Single mutations in a minibinder against an Emticicia lipocalin-like protein

Target sequence: MKKILIVLTLVAFVFACRDKTEEPMNASAKILTANYWKLDRYTDPTGRTLGQNEVGSQAQAIFSLDFEFRADNITRGRDRASKQILNAGTWYLKNDDKVLDIQITGFGGEFKVLQLSNNKLILQAENNKFIAASSTINLELVPSL

Starting binder sequence: QSIDELYDEFLRRREQPEAIKLAEELLELAEEAVEETPPEKGPFARRSYYINIYETAKKYIKEYYANQ

The two are predicted to dock like this:
């Protein structure tokens, strides 16, 4: 009786020690981390496509980048053609996945997540100095294949 | 260890006590990388990336020792 109880206690302890499992990544994070993403277009809040003179003077350079969101919360922008890393920082989903906080030099900030699916990511920037300092602008991204 | 890998490690460990050593290593490597990398056009280029790493490390180190 006592020996059986000791063995069961040790087995439970071993399971508790072995049960350092990976916490499940949430569904939004699984979608973000599954693909590189590329900018398809800038839009205003009505969905109208914005031209070069309607965004920040250097915001067009974002079109040449592939964005990676890694499971370890590193984000990278790399040149699509050369694959060189051109920017890096961190990313976190906040506010029940309604905010994507990207801390990357230059154009980083908190973005509202308007849409996130396997084939579309829409991020809304408000007063982002790199993208449009006094405007609300959507970044519409698609998987980069 | 490449500067890209060291920067990733710094970003991962930013809230941990060993991040200061990573930042100090990054400062030295990034300064050298900036000096060795010719300028390129646009806001997204390898030299600009190294400058961003340098400034990030420098700010972290300054804030770390200011709070000692």
């Amino acid at each position: 009786m006592k020996k059986i109880l000791i063995v069961l206690t040790l087995v439970a302890f071993v399971f508790a020690c072995r049960d350092k499992t990976e916490e499940p990544m949430n569904a939004s994070a699984k979608i973000l981390t599954a693909n590189y993403w590329k900018l398809d277009r800038y839009t205003d809040p009505t969905g109208r496509t914005l031209g070069q003179n309607e965004v920040g003077s250097q915001a067009q350079a974002i079109f040449s980048l592939d964005f990676e969101f890694r499971a370890d919360n590193i984000t990278r922008g790399r040149d699509r053609a050369s694959k060189q890393i051109l920017n890096a920082g961190t990313w976190y989903l906040k506010n029940d996945d309604k905010v994507l906080d990207i801390q990357i030099t230059g154009f980083g900030g908190e973005f509202k997540v308007l849409q996130l699916s396997n084939n579309k990511l829409i991020l809304q920037a408000e007063n982002n100095k790199f993208i449009a300092a006094s405007s609300t602008i959507n970044l519409e991204l698609v998987p980069s294949l | 260890q490449s500067i890209d890998e060291l920067y990733d490690e710094f970003l991962r460990r930013r809230e941990q006590p060993e991040a200061i050593k990573l930042a100090e290593e990054l400062l030295e490597l990034a300064e050298e990388a900036v000096e060795e990398t010719p300028p390129e056009k646009g806001p997204f280029a390898r030299r600009s990336y190294y400058i961003n790493i340098y400034e990030t490390a420098k700010k972290y180190i300054k804030e770390y020792y200011a709070n000692q």

The target was a lipocalin-like domain-containing protein from Emticicia, possibly one domain of a longer chain, and the binder had 68 residues. All structures and changes in binding described here were computed, and none was measured. The site comprised target strand residues L65, I74, R76 and L86 through T90, helical residues Q58, A61 and I62, and loop residues D72, Q84, I85, T105, F107 and F130.

In the starting model, binder helix 1 placed D4 against target I85, Y7 against A88, and L11 against I74, A88 and G89. Binder D8 formed a salt bridge with target R76. Binder R12 formed another with D72, lay against I74 and came close to the like-charged R70. In a binder loop, P43 met target Q58, A61 and F130, while F44 sat among A61, I62, L65, L86, F107 and F130. From binder helix 3, R46 rested on target Q84 and L86 and hydrogen bonded to the I85 backbone, Y49 lay along I85 through A88, and N52 touched T105. Each variant carried one mutation and was compared with the parent, meaning the best design up to that point.

The D8E variant, altered in helix 1, was predicted to bind more tightly than the starting design. Glutamate kept the salt bridge to target R76 and added packing against I74, although binder D4 largely withdrew from target I85. The extra methylene probably let the side chain reach a hydrophobic neighbor while still pairing its charge. This variant became the parent.

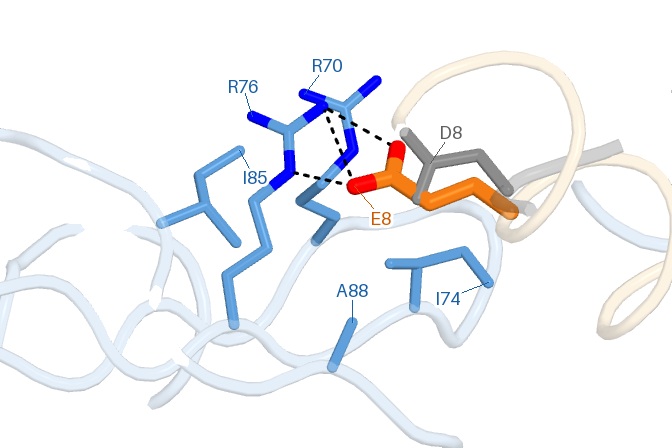
The D8E mutation near target R70, I74, R76, I85 and A88, with the old side chain in gray, the new one in orange and target residues in blue. Dashes in these pictures mark polar contacts in a single prediction; only those that persist from model to model count as bonds in the text.

With A45M, in the binder loop, computed binding went down. Alanine and methionine both only grazed target L86, so the longer side chain added no useful packing. The contacts did not account for the decline, and A45 was retained.

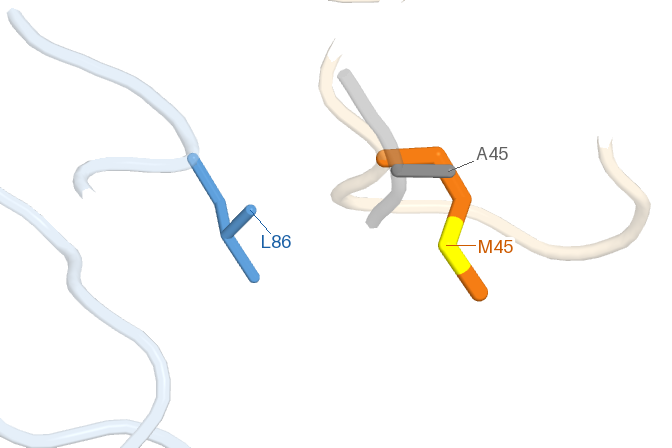
The A45M mutation beside target L86.

L11F, in helix 1, made the modelled interaction much weaker. Leucine had fitted against target I74, A88 and G89, whereas phenylalanine met I74 and T90 in a shifted pose. Binder Y7 lost its packing on A88, E8 on I74 and R12 on D72. New contacts, including a salt bridge from E8 to target R70 and a backbone hydrogen bond from P43 to target N87, did not compensate. The rigid ring appeared too bulky for the space that leucine filled.

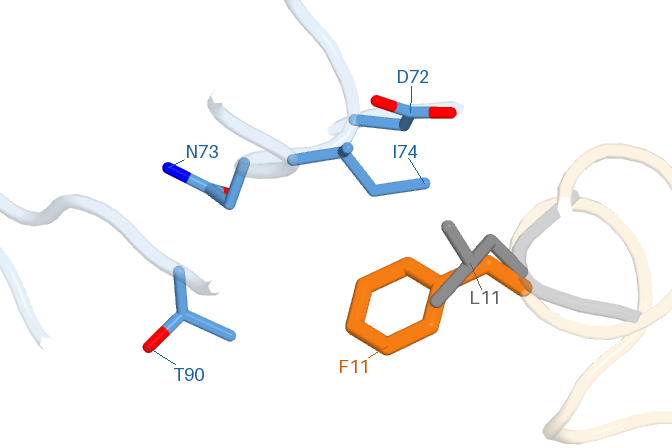
The L11F mutation with target D72, N73, I74 and T90, the old binder laid onto the new pose.

The charge reversal E8K was computed to be strongly unfavorable. Glutamate had lain against target I74 and paired with R76, but the lysine variant could not be placed reliably on the target, so its contacts were unknown. A likely cause was the loss of the salt bridge together with repulsion from R76 and the nearby R70.

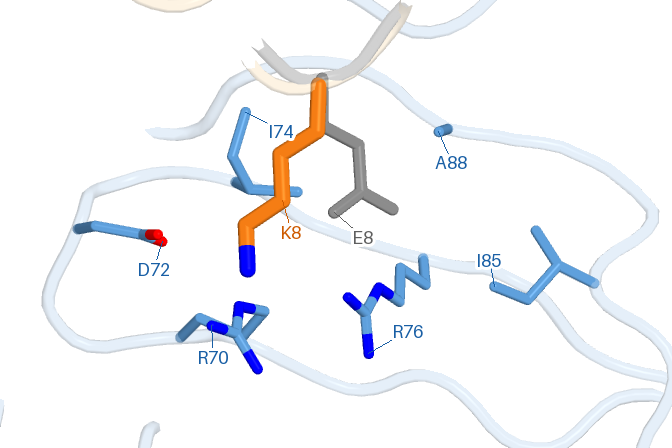
The E8K variant laid onto the earlier design's pose, with target R70, D72, I74, R76, I85 and A88.

Replacing the helix 1 tyrosine in Y7M lowered computed binding. The ring had rested on target A88, while methionine made no lasting contact. Binder R12 also lost its packing on D72, although D4 returned to I85 and E8 gained a salt bridge with R70. A flexible chain seemed a poor substitute for a broad ring over so small a target residue.

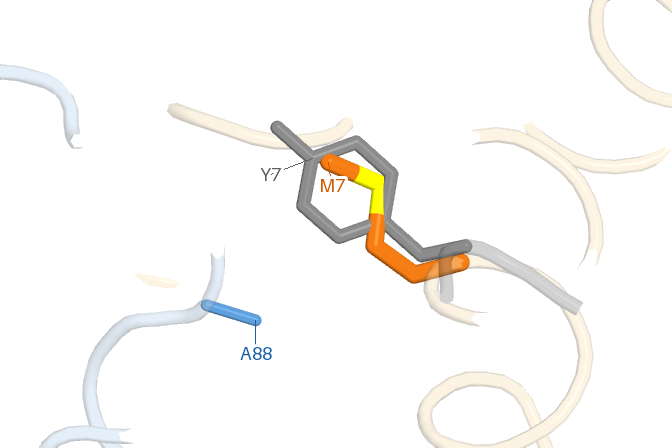
The Y7M mutation beside target A88.

Y49K, in helix 3, was predicted to bind far more weakly. Tyrosine had covered target I85, L86, N87 and A88, and lysine offered only a hydrogen bond to the I85 backbone. The pose shifted, binder F44 came away from target I62, and R46 lost both its hydrogen bond to I85 and its packing on L86. The ring therefore appeared to support neighboring contacts as well as supplying its own.

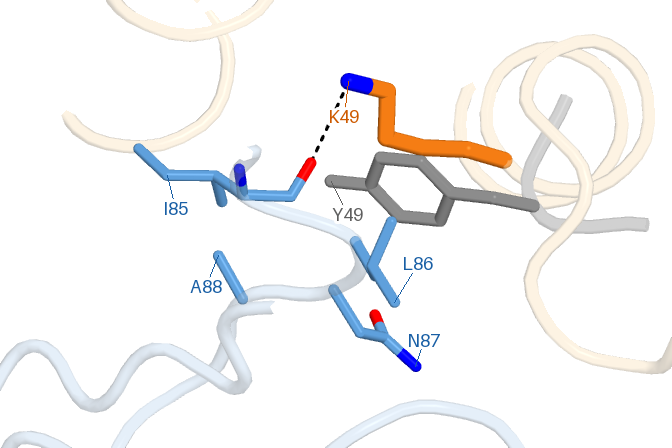
The Y49K mutation with target I85, L86, N87 and A88.

Computed binding fell sharply with L11S. No dependable pose was obtained, and the small polar serine presumably could not reproduce the packing of leucine on target I74, A88 and G89. Taken with L11F, this suggested that the position needed a hydrophobic side chain of closely matched size.

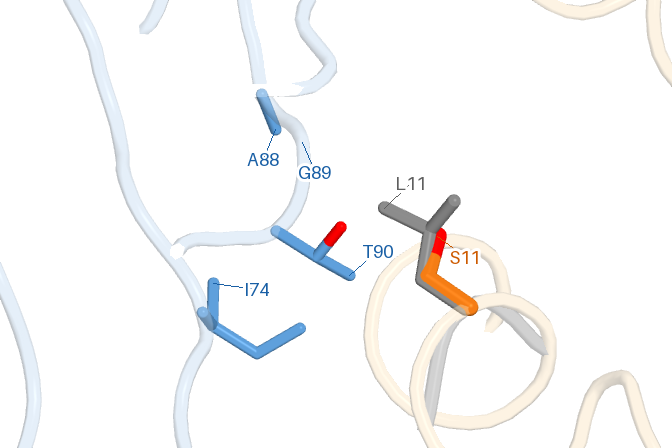
The L11S variant laid onto the earlier design's pose, with target I74, A88, G89 and T90.

For R12H, in helix 1, the modelled interaction was much weaker. Arginine had lain against target D72 and I74 and formed a salt bridge with D72, whereas histidine only brushed the two residues. Being shorter and mostly neutral, it probably lacked both the reach and the charge. Added contacts from binder D4 to I85 and from E8 to R70 did not offset the loss.

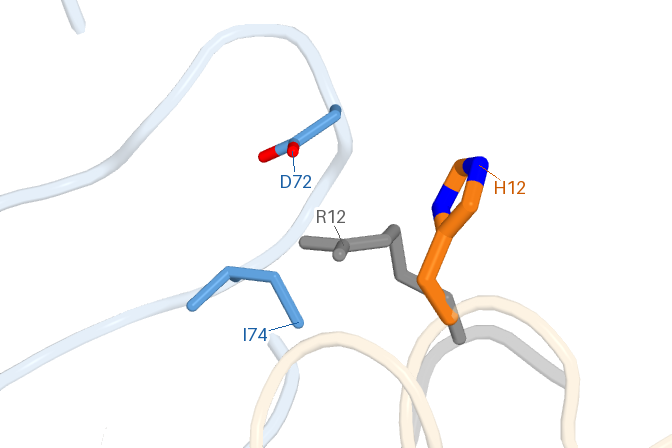
The R12H mutation with target D72 and I74.

At the next helix position, R13F was computed to be unfavorable. Neither side chain contacted the target consistently, and the variant even gained packing of binder D4 on I85 and a hydrogen bond from N52 to T105. The interface contacts thus left the result unexplained.

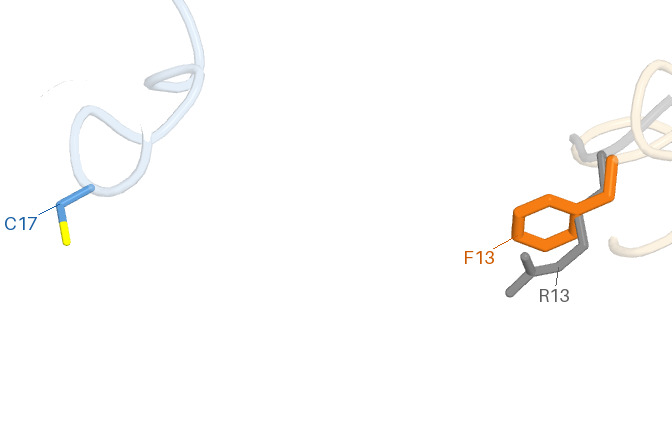
The R13F mutation, drawn with target C17.

D4F, near the start of helix 1, produced a large drop in computed binding. Aspartate had only skimmed target I85 in the parent, and phenylalanine found no stable contact. Binder L11 gained T90, but R12 lost its packing on D72, and R46 lost its packing on L86 and its hydrogen bond to I85. The cost may have come from these indirect changes, though how the mutation caused them was unclear.

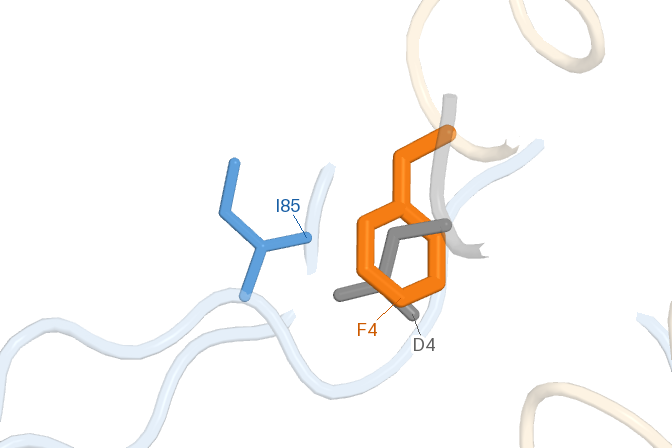
The D4F mutation beside target I85.

The Y7L variant was predicted to bind more weakly. Leucine scarcely reached target A88, on which tyrosine had rested. Gains elsewhere, from binder D4 to I85, E8 to R70 and F44 to N87, were not enough to recover the difference. As with methionine, hydrophobicity alone did not seem to replace the ring.

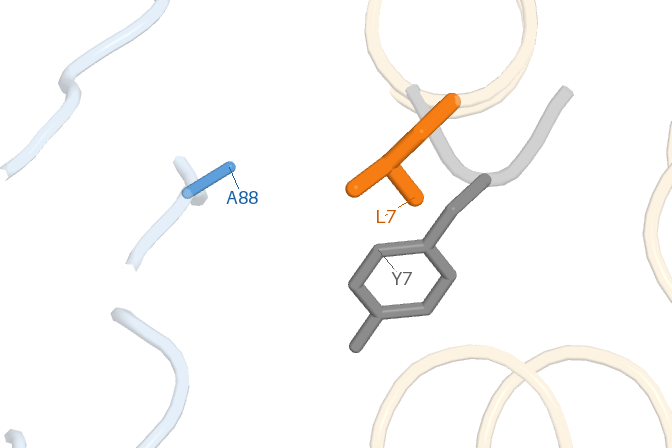
The Y7L mutation beside target A88.

Truncation of the helix 3 tyrosine in Y49A was strongly unfavorable in the calculation, and the binder had no well-defined placement. A methyl group could hardly span target I85 through A88. Together with Y49K, this pointed to a need for broad, flat coverage of that stretch.

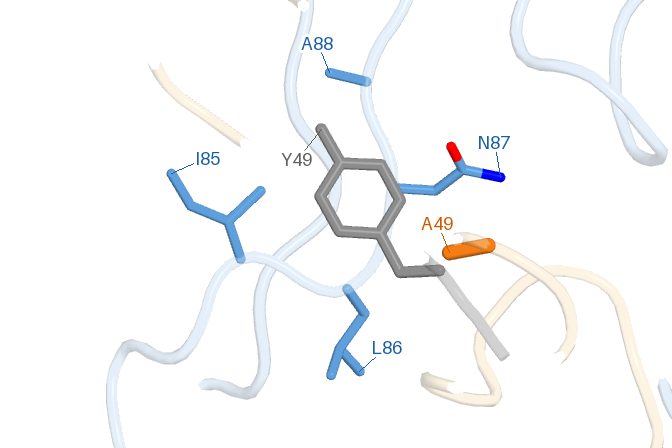
The Y49A mutation with target I85, L86, N87 and A88.

Y7A weakened the modelled interaction greatly and left the pose uncertain. Alanine removed the ring that had covered target A88, and it fared worse than either methionine or leucine. The series suggested that bulk at position 7 helped to seat helix 1, with tyrosine the most suitable of the residues examined.

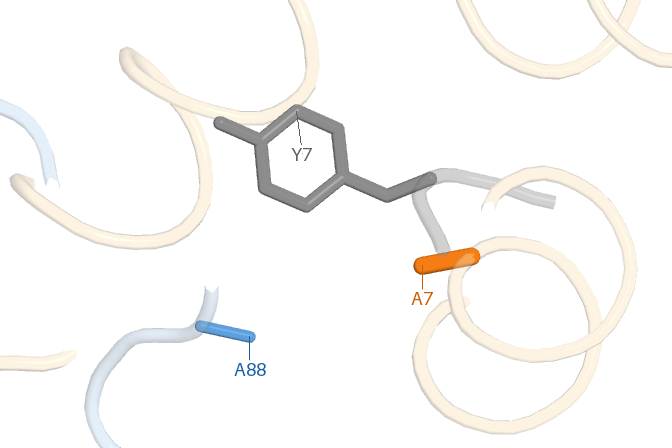
The Y7A mutation beside target A88.

With S48V, in helix 3, computed binding went up. Neither serine nor valine made steady contact with the target, so the contacts did not explain the gain. Valine might have improved packing within the binder next to Y49, but this remained conjecture. The variant, carrying D8E and S48V, became the parent.

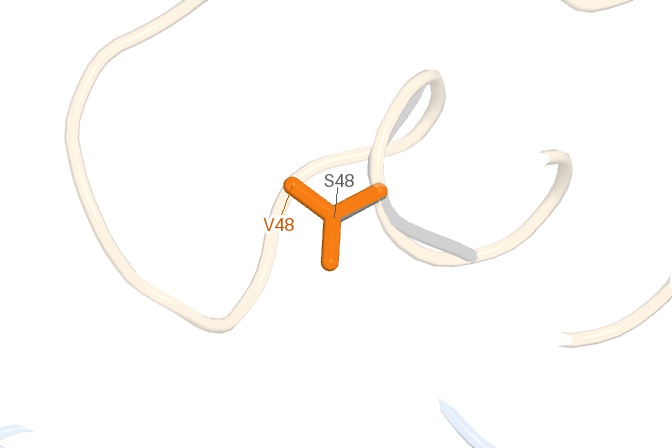
The S48V mutation, with the old binder laid onto the new pose and no target residue close enough to be drawn.

K21E, in helix 2, left predicted binding essentially unchanged. Neither side chain engaged the target in a sustained way, which probably explained why this charge reversal was tolerated when the one at position 8 was not. The mutation was not carried forward.

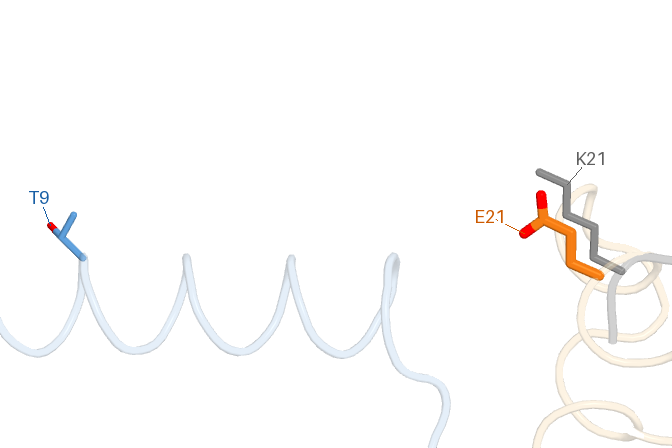
The K21E mutation, drawn with target T9.

The loop variant A45S was predicted to bind more tightly. Serine, like alanine, made only marginal contact with target L86, while binder L11 settled back against A88. A small polar residue may have suited the loop just ahead of helix 3 better than alanine or methionine, although the local contacts did not establish a mechanism. A45S joined D8E and S48V in the parent.

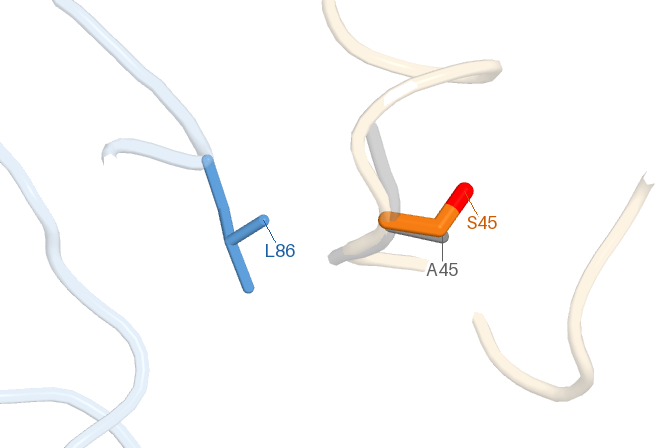
The A45S mutation beside target L86, with the old binder laid onto the new pose.

S45T made no appreciable difference to computed binding. Threonine kept the hydroxyl group and the same faint contact with target L86, consistent with either small polar residue serving here. Serine was retained.

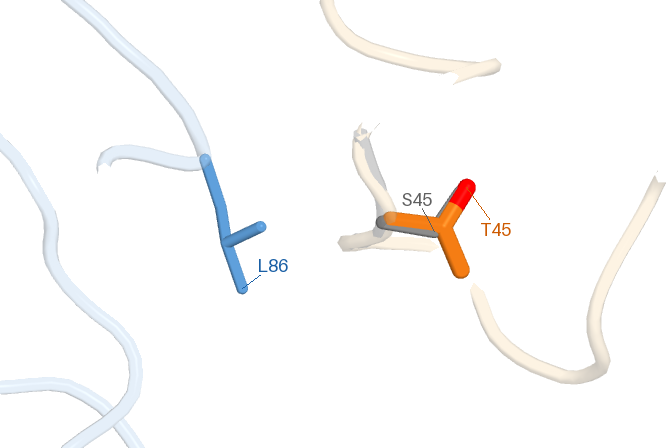
The S45T mutation beside target L86.

The best design overall combined D8E, A45S and S48V. It was predicted to bind far more tightly than the starting design, and its interface was modelled with confidence.

Final binder sequence: QSIDELYEEFLRRREQPEAIKLAEELLELAEEAVEETPPEKGPFSRRVYYINIYETAKKYIKEYYANQ

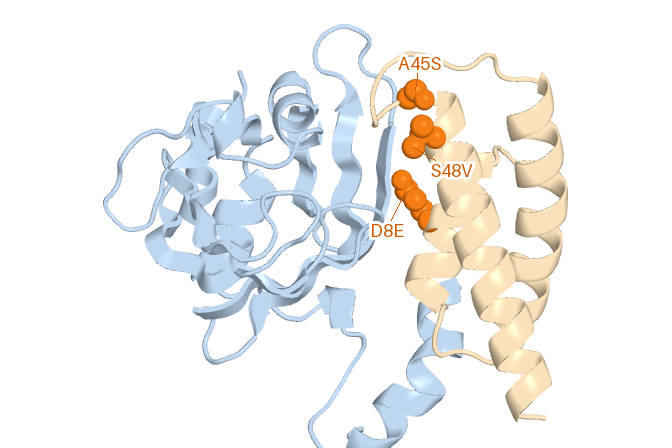
The whole final complex, with the target in pale blue, the binder in pale orange and the side chains that differ from the start as orange spheres.

Against this target, the predictions favored close coverage of the surface from I85 to G89, supported by complementary charges. The binder did best with tyrosine at position 49 along target I85 through A88, tyrosine at 7 over A88, and leucine at 11 against I74, A88 and G89. Glutamate was preferred at binder position 8, where it reached both R76 and I74, and arginine at 12, where it paired with D72. Binder P43 and F44 at the hydrophobic patch around target A61 and F130, R46 at Q84 through L86, and N52 at T105 also carried the interface, but alternatives to them were not tested.

Outside the main contacts, the predictions favored serine or threonine at binder position 45 and valine over serine at 48. They argued against replacing either interface tyrosine with a nonaromatic residue, making position 11 bulkier or small and polar, placing a positive charge at 8, or shortening 12 to histidine. Large hydrophobic residues at 4, 13 and 45, where they found no target surface to pack against, were also disfavored.